Student: A lone phenylalanine stands out among lysines and arginines on the surface of a bacterial peptide methionine sulfoxide reductase. I have that target, perhaps one domain of it, and a 68-residue helical minibinder aimed at this patch.
Target: MASGPKPQYLLRLDELTDGYSVVLYGNKKWGATKTTFTGGRSTKFYAEALDGSDFISLNLYRTRNGPKLKPCEMPAEKVIDFLKNYICFDQP
Starting binder: SEEEEEEREDYVEIVKEILSDIAEAQPGSPAAEAALRILEALRERGDEALFEEYEEEVRRLIRRWEAA

Modelled complex:
């Protein structure tokens, strides 16, 4: 059975470690928090630029009919762009 | 239509996921107690109870959960 490829933003969300991490986006550092629930079917993601200039907030739910992206009072394009374009800030 | 049935199924599944998430994240809180009570009612009386009795309470819980 063939299915389409997963959207890149879902893959990038999955790549983040649960909990707090620092990422780069728009030439700024952001504090990002990823929390998973319901055995991994539900995700809450919040990120805030460390200079306080902006934030990202979303939930993702998975149903029998696929992933359902729920931005919190912001356009889907905003949260999708963040997820596609953040760069991991890897620190030893 | 099948699309309308899928959207309704997704809504019910998402509601149940959110109620479970609230109970997991905020154990013992008033929101968690409400979430568990509603989940039990849906289990005992079927998912239609969501639309017949709990829709306003659920919408308030979801709004607060998604804003948190």
């Amino acid at each position: 059975m063939a299915s389409g490829p997963k959207p890149q933003y879902l893959l990038r969300l999955d790549e983040l470690t649960d909990g707090y991490s620092v990422v780069l986006y728009g030439n700024k550092k952001w504090g990002a928090t990823k929390t998973t629930f319901t055995g991994g079917r539900s995700t809450k993601f919040y990120a805030e630029a460390l200079d306080g200039s902006d934030f990202i907030s979303l939930n993702l739910y998975r149903t029998r009919n696929g992933p359902k992206l729920k931005p919190c009072e912001m356009p889907a394009e905003k949260v999708i762009d963040f997820l596609k374009n953040y760069i991991c800030f890897d620190q030893p | 239509s099948e699309e309308e049935e899928e959207e309704r199924e997704d809504y019910v599944e998402i509601v149940k996921e959110i109620l479970s998430d609230i109970a997991e994240a905020q154990p013992g809180s008033p929101a968690a107690e409400a979430a568990l009570r509603i989940l039990e009612a849906l289990r005992e009386r079927g998912d239609e109870a969501l639309f017949e009795e709990y829709e306003e309470e659920v919408r308030r819980l979801i709004r607060r959960w998604e804003a948190a």
Which residue is it, and what meets it?

Tutor: It is the target's F37, on a strand. In the starting pose, the binder's first helix lays D21, E24 and A25 against it, and W65 on the third helix packs on it too. Further along the first helix, I14 and I18 rest on the target's Y61, E17 pairs with R41, D10 with K68 and E13 with R64. Nobody has measured binding here: the structures and the effects of mutations alike are calculated by a structure prediction model. A mutation is carried forward only if it beats the best design so far.

Student: Take I18, which packs on the target's Y61. What does I18L do?

Tutor: It is expected to reduce affinity greatly, so the start remains the best design so far. The model no longer settles on a placement for the binder. Leucine is as greasy as isoleucine but branches differently, so shape may matter against Y61.

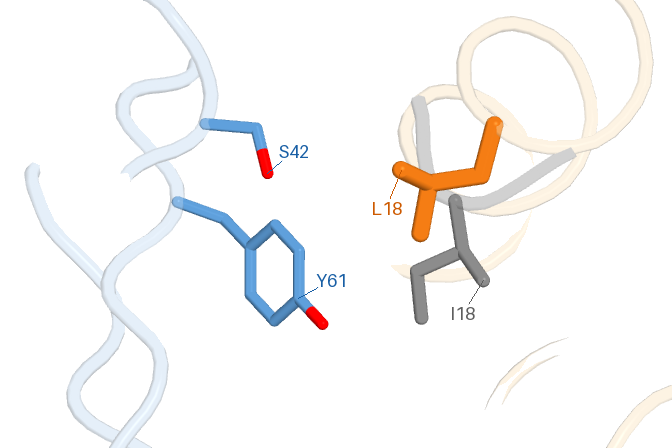
I18L near target residues S42 and Y61, with the old side chain gray, the new one orange and the target blue. Only one of the repeated predictions is pictured each time, with dashes for its possible hydrogen bonds; the text follows the consensus of the predictions, so the two can differ.

Student: Next, E9A+E13S. E9 sits at the edge, near the target's R64 and N65, while E13 packs on T63 and grips R64.

Tutor: This candidate underperforms badly in silico and is dropped. No reliable pose remains to compare. Both mutations remove negative charge near R64, which probably hurts, but the pair can't show which one matters more.

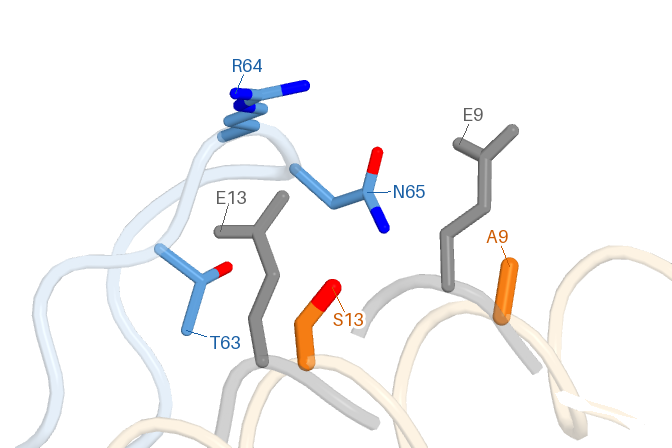
E9A and E13S near target residues T63, R64 and N65.

Student: What about E9Q+W65S? W65 packs on the target's F37 and K44, and its backbone hydrogen-bonds to K44.

Tutor: Predicted affinity decreases sharply, and the start stays in place. The binder's position becomes uncertain. Serine offers none of tryptophan's aromatic surface to F37, a likely cost, though E9Q changes at the same time and could share the blame.

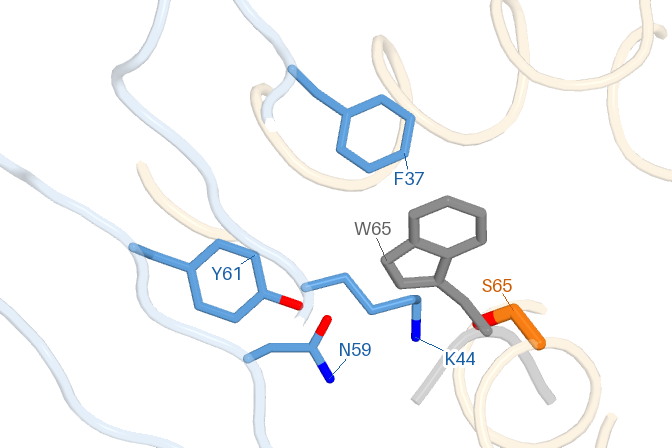
W65S, laid onto the earlier design's pose, near target residues F37, K44, N59 and Y61.

Student: D10 hydrogen-bonds to the target's T63 and N65 and forms a salt bridge with K68. Suppose it becomes D10N?

Tutor: That single mutation is predicted to diminish binding severely, so it isn't kept. The model loses confidence in the pose. Asparagine is nearly the same size but uncharged, so the likeliest loss is the charge pairing with K68.

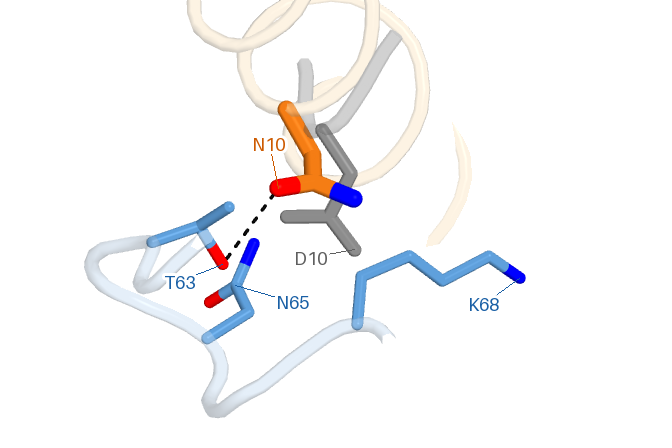
D10N near target residues T63, N65 and K68.

Student: And D10T+I14L? I14 packs on the target's Y61, T63 and K68.

Tutor: It is expected to reduce affinity by a wide margin, leaving the best design so far unchanged. Again, no dependable pose emerges. Threonine also lacks the charge that faces K68, which may contribute; the share due to I14L can't be separated.

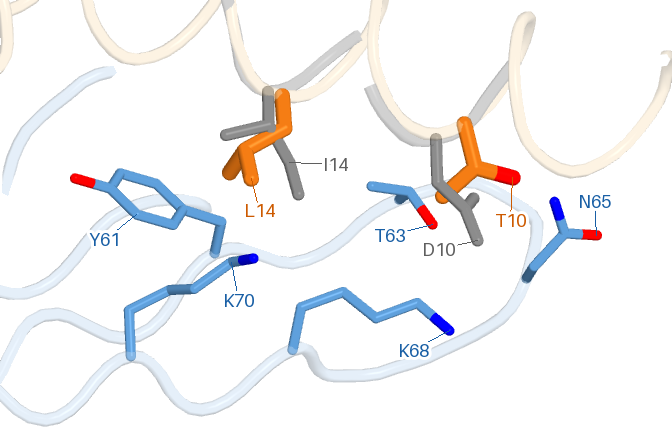
D10T and I14L, laid onto the earlier design's pose, near target residues Y61, T63, N65, K68 and K70.

Student: V58I is on the third helix, where V58 has no steady contact with the target.

Tutor: Predicted affinity holds about level, so the start is retained. I58 doesn't reach the target either. The binder's E17 stops packing on Y61, yet with little apparent consequence. A small greasy swap away from the interface plausibly matters little.

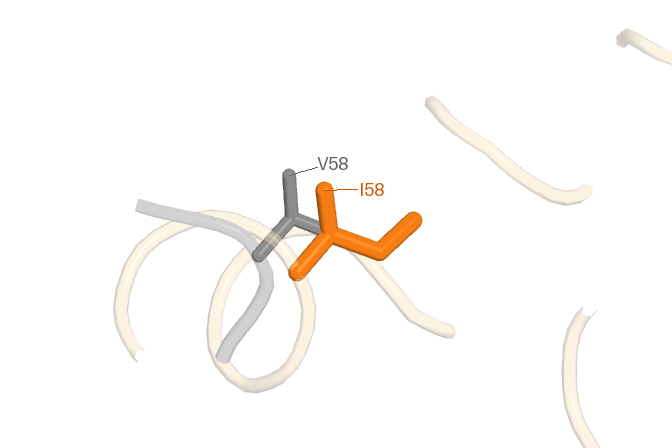
V58I on the binder's third helix, with no target residue close enough to be drawn.

Student: Back to E13, with its salt bridge to the target's R64 and side-chain hydrogen bond to that residue's backbone. What does E13W do?

Tutor: The candidate underperforms in silico by a large margin and goes no further. Its pose can't be trusted. Tryptophan is bulky and has no charge to offer R64, so both size and lost pairing may count against it.

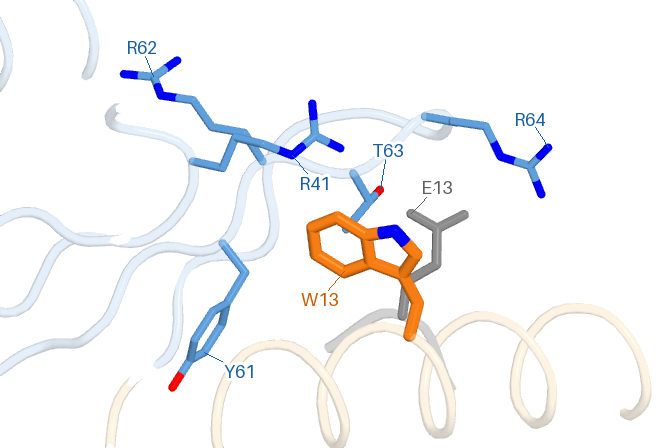
E13W near target residues R41, Y61, R62, T63 and R64.

Student: Now E6L+E24D. E6 packs on the target's N65; E24 packs on F37 and its side chain hydrogen-bonds to the backbone of T38.

Tutor: This pair is predicted to diminish binding strongly, and the start stands. L6 only grazes N65, and D24 has no steady contact. Nearby, A25 also leaves F37, and E17 leaves Y61. Aspartate's shorter side chain may not reach as glutamate's does, but L6 may contribute as well.

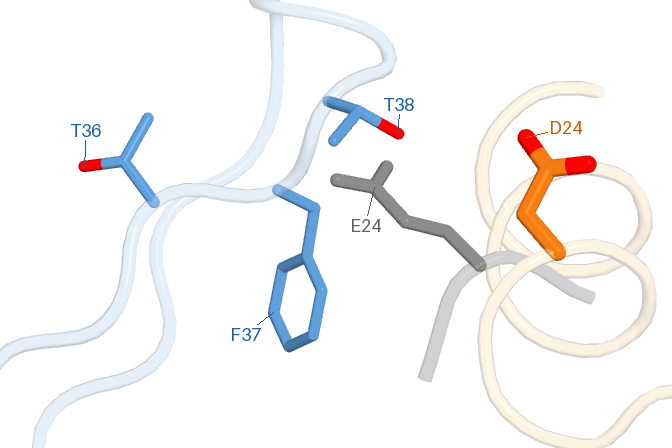
E24D near target residues T36, F37 and T38.

Student: What if E6 alone changes, as E6Y?

Tutor: Predicted affinity decreases, clearly but less drastically than in most of the losses so far, and the mutation is set aside. Y6 still packs on N65, while the salt bridge to R64 passes from the binder's E13 to its E9. These contacts don't really explain the drop.

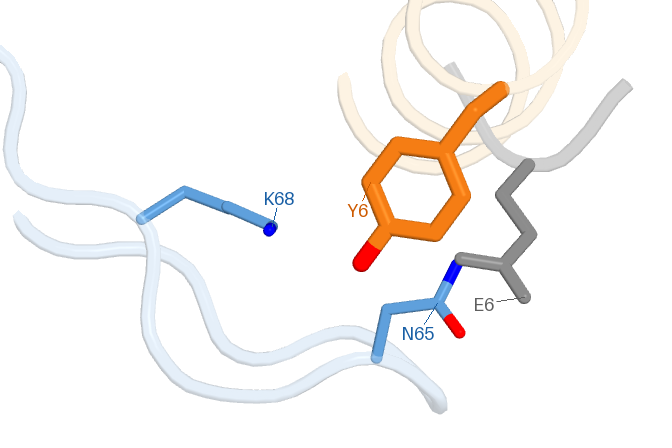
E6Y near target residues N65 and K68.

Student: S20W+D21L moves towards F37. S20 is marginal, near the target's T38; D21 packs on F37 and hydrogen-bonds to T38 and S42.

Tutor: It is expected to reduce affinity heavily, so neither mutation is carried forward. The predicted placement falls apart. Two larger, greasy side chains may crowd this stretch, though nothing here separates W20 from L21.

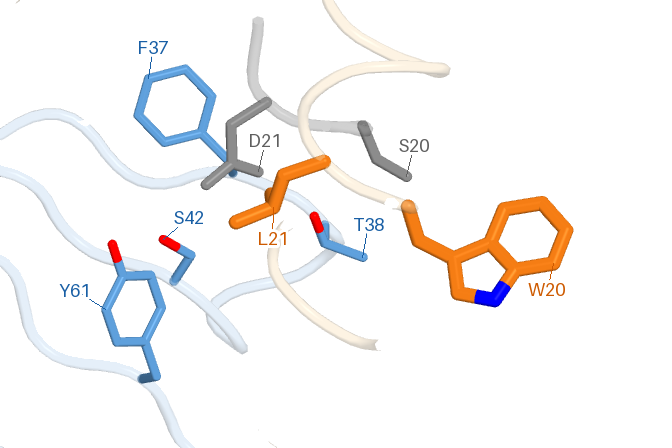
S20W and D21L near target residues F37, T38, S42 and Y61.

Student: E9R on its own?

Tutor: Binding is predicted to weaken greatly; the start keeps its place. R9 makes no steady contact. The binder's D10 loses its packing on T63 and K68, and I14 its packing on Y61, while E17 gains a hydrogen bond to S42. Positive charge close to the target's R64 is probably repelled.

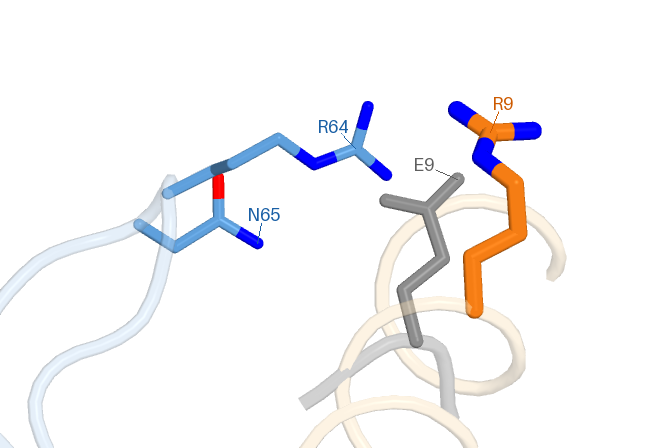
E9R near target residues R64 and N65.

Student: D21A+R63I next. R63, on the third helix, has no steady target contact.

Tutor: The pair underperforms in silico by a long way, and the start is kept. The binder adopts a different pose: I63 packs on the target's L58 and N59 and its backbone hydrogen-bonds to K44, while A21 has no steady contact. A greasy I63 may favor this alternative placement, but D21A changes too.

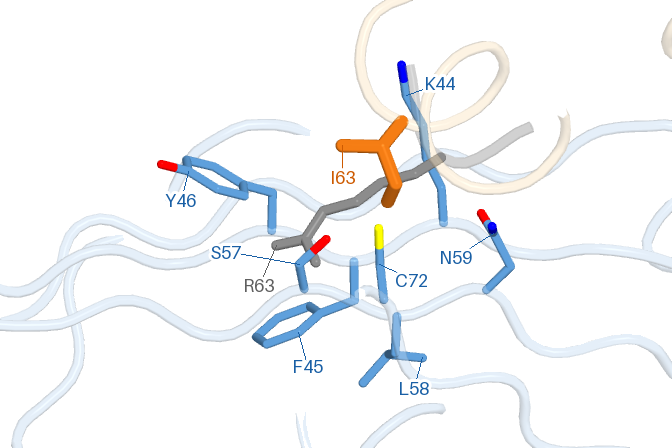
R63I in its new pose, with the old binder laid onto it, near target residues K44, F45, Y46, S57, L58, N59 and C72.

Student: Does E9D+D10N behave any differently from D10N alone?

Tutor: No, predicted affinity again decreases sharply, and the pair is rejected. The pose is unreliable here too. D10N by itself already costs a lot, presumably through the lost charge facing K68, and E9D doesn't rescue it.

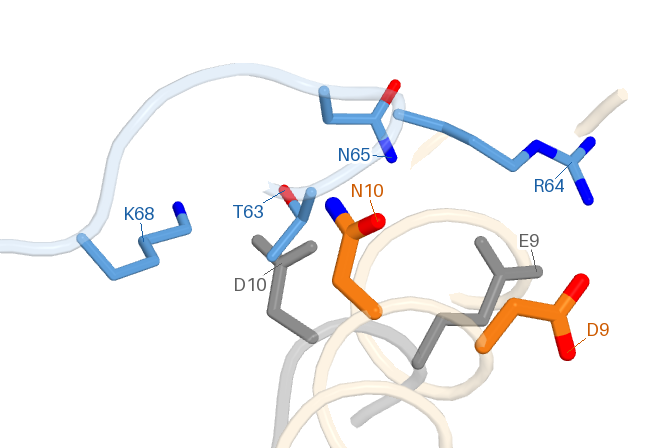
E9D and D10N near target residues T63, R64, N65 and K68.

Student: E17A+A25N removes the salt bridge to the target's R41 and puts a polar group by F37.

Tutor: Predicted affinity is essentially unchanged, so the start remains the reference. A17 loses its contacts with R41 and Y61; N25 still packs on F37. D21 loses its bond to S42 and E24 its packing on F37, but E66 gains packing on N59 and backbone hydrogen bonds to K44 and N59. Those gains may offset the losses.

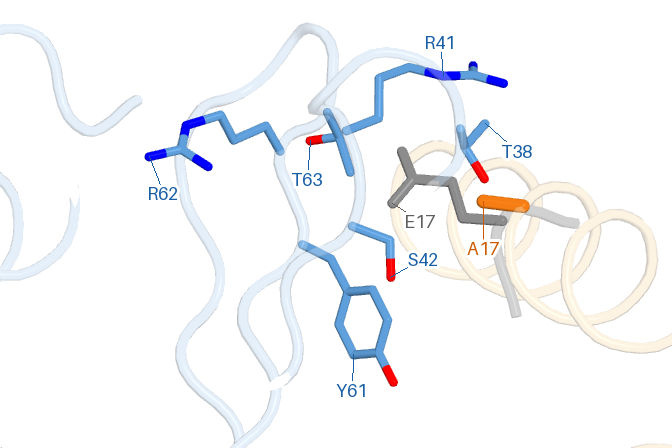
E17A near target residues T38, R41, S42, Y61, R62 and T63.

Student: How about E13K+I14V?

Tutor: It is expected to reduce affinity greatly and isn't adopted. The model finds no settled pose. Lysine puts positive charge near the target's R64, a likely clash of like charges; any effect of the smaller V14 stays hidden.

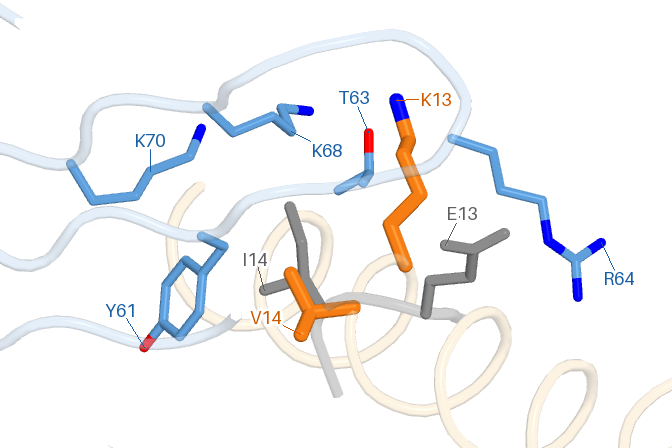
E13K and I14V near target residues Y61, T63, R64, K68 and K70.

Student: And E13V+E66M? E66 hydrogen-bonds to the target's Y61.

Tutor: A severe drop in binding is predicted, so the start persists. Confidence in the placement disappears. Valine can't pair with R64, and methionine is a poor substitute for a charged hydrogen-bonding partner of Y61. Either could be responsible.

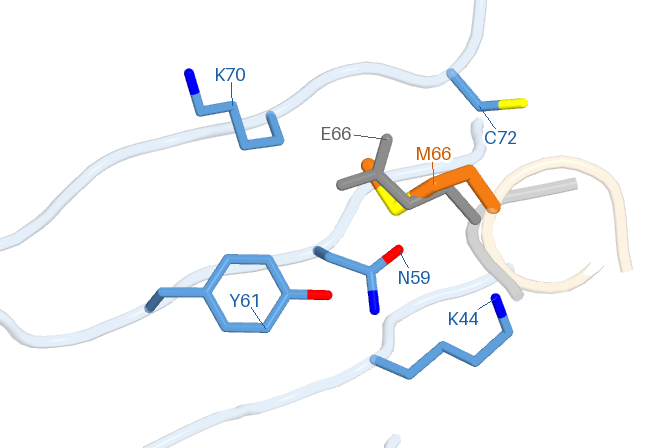
E66M near target residues K44, N59, Y61, K70 and C72.

Student: Try D21A without R63I. That still gives up D21's hydrogen bonds to T38 and S42.

Tutor: Predicted affinity increases substantially, and D21A becomes the best design so far. A21 only brushes F37, T38 and S42, but E17 now hydrogen-bonds to T38 and S42, and E66 packs on K70. D10 gives up its bond to T63 and its packing on T63 and K68. Removing a charge beside aromatic F37 may be what helps. It also means R63I is what spoils the earlier pair.

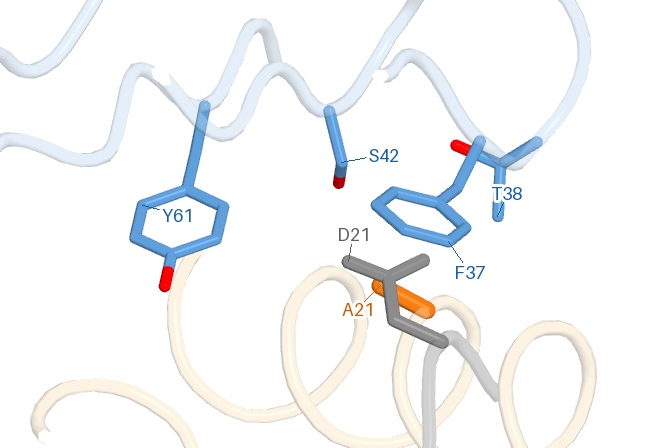
D21A near target residues F37, T38, S42 and Y61.

Student: With A21 in place, what does E24H do?

Tutor: It is predicted to diminish binding severely, so the D21A design is retained. H24 packs on T38 but loses F37 and the bond to T38's backbone. E17 loses its bond to S42, although D10 regains its salt bridge with K68. Histidine apparently can't replace glutamate's reach and charge here.

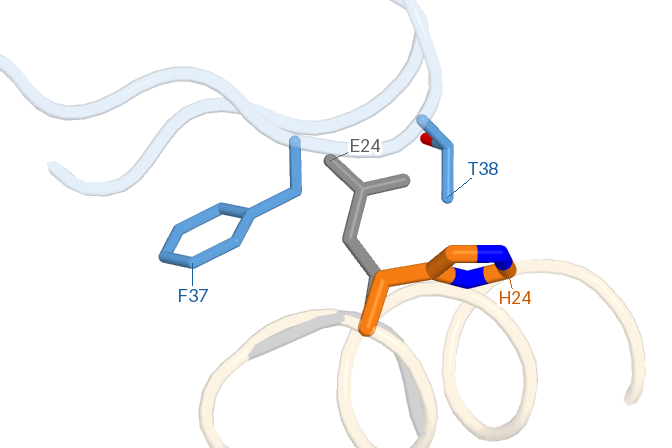
E24H near target residues F37 and T38.

Student: And E17I+I18V, also on top of D21A? E17 now bonds to T38 and S42 as well as pairing with R41.

Tutor: The candidate outperforms the D21A design in silico, a clear gain, and both mutations are kept. I17 packs on T38, R41 and S42, and its backbone hydrogen-bonds to T38; V18 still packs on Y61. D10 recovers its bond to T63 and its packing on K68. Greasy contact may repay the lost charge at 17, but the two mutations aren't tested apart.

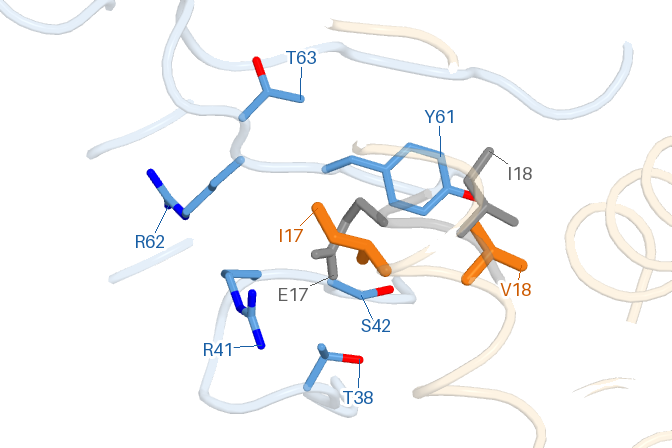
E17I and I18V near target residues T38, R41, S42, Y61, R62 and T63.

Student: So which design finishes best?

Tutor: This last one, carrying D21A+E17I+I18V, with much higher predicted affinity than the start.
Final binder: SEEEEEEREDYVEIVKIVLSAIAEAQPGSPAAEAALRILEALRERGDEALFEEYEEEVRRLIRRWEAA

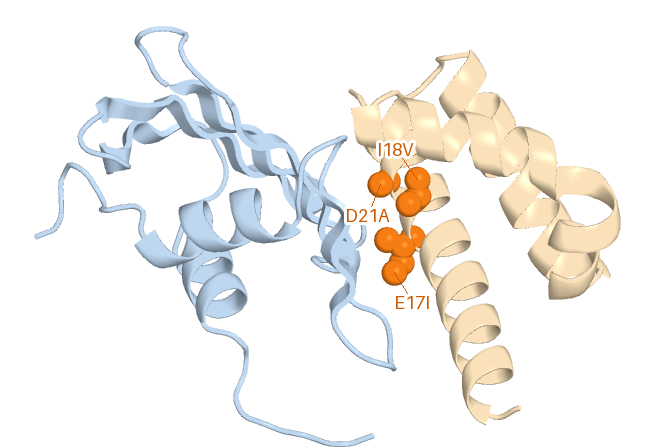
The whole final complex, target pale blue and binder pale orange, with the side chains that differ from the start as orange spheres.

Student: What, then, does this target want from a binder?

Tutor: The predictions favor negative charge facing the target's basic residues: D10 towards K68, and E13 towards R64. Every replacement tried at either position costs heavily, and D10N and E13W do so alone. At E9, arginine is the change to avoid. E24 should stay glutamate, reaching F37 and the backbone of T38.

Around F37, keep W65's broad aromatic surface, though its only test came with E9Q. A small, uncharged residue suits position 21: alanine helps alone, while leucine fails alongside S20W. Position 17 tolerates losing its charge and seems to welcome isoleucine. Against Y61, position 18 accepts valine in a winning pair but not leucine; I14 is best left alone, although its changes were only tested in pairs.

Keep E6, since tyrosine weakens the prediction, and keep E66 more tentatively. Finally, avoid a greasy residue at position 63, where isoleucine goes with a shifted pose and undoes the gain from D21A.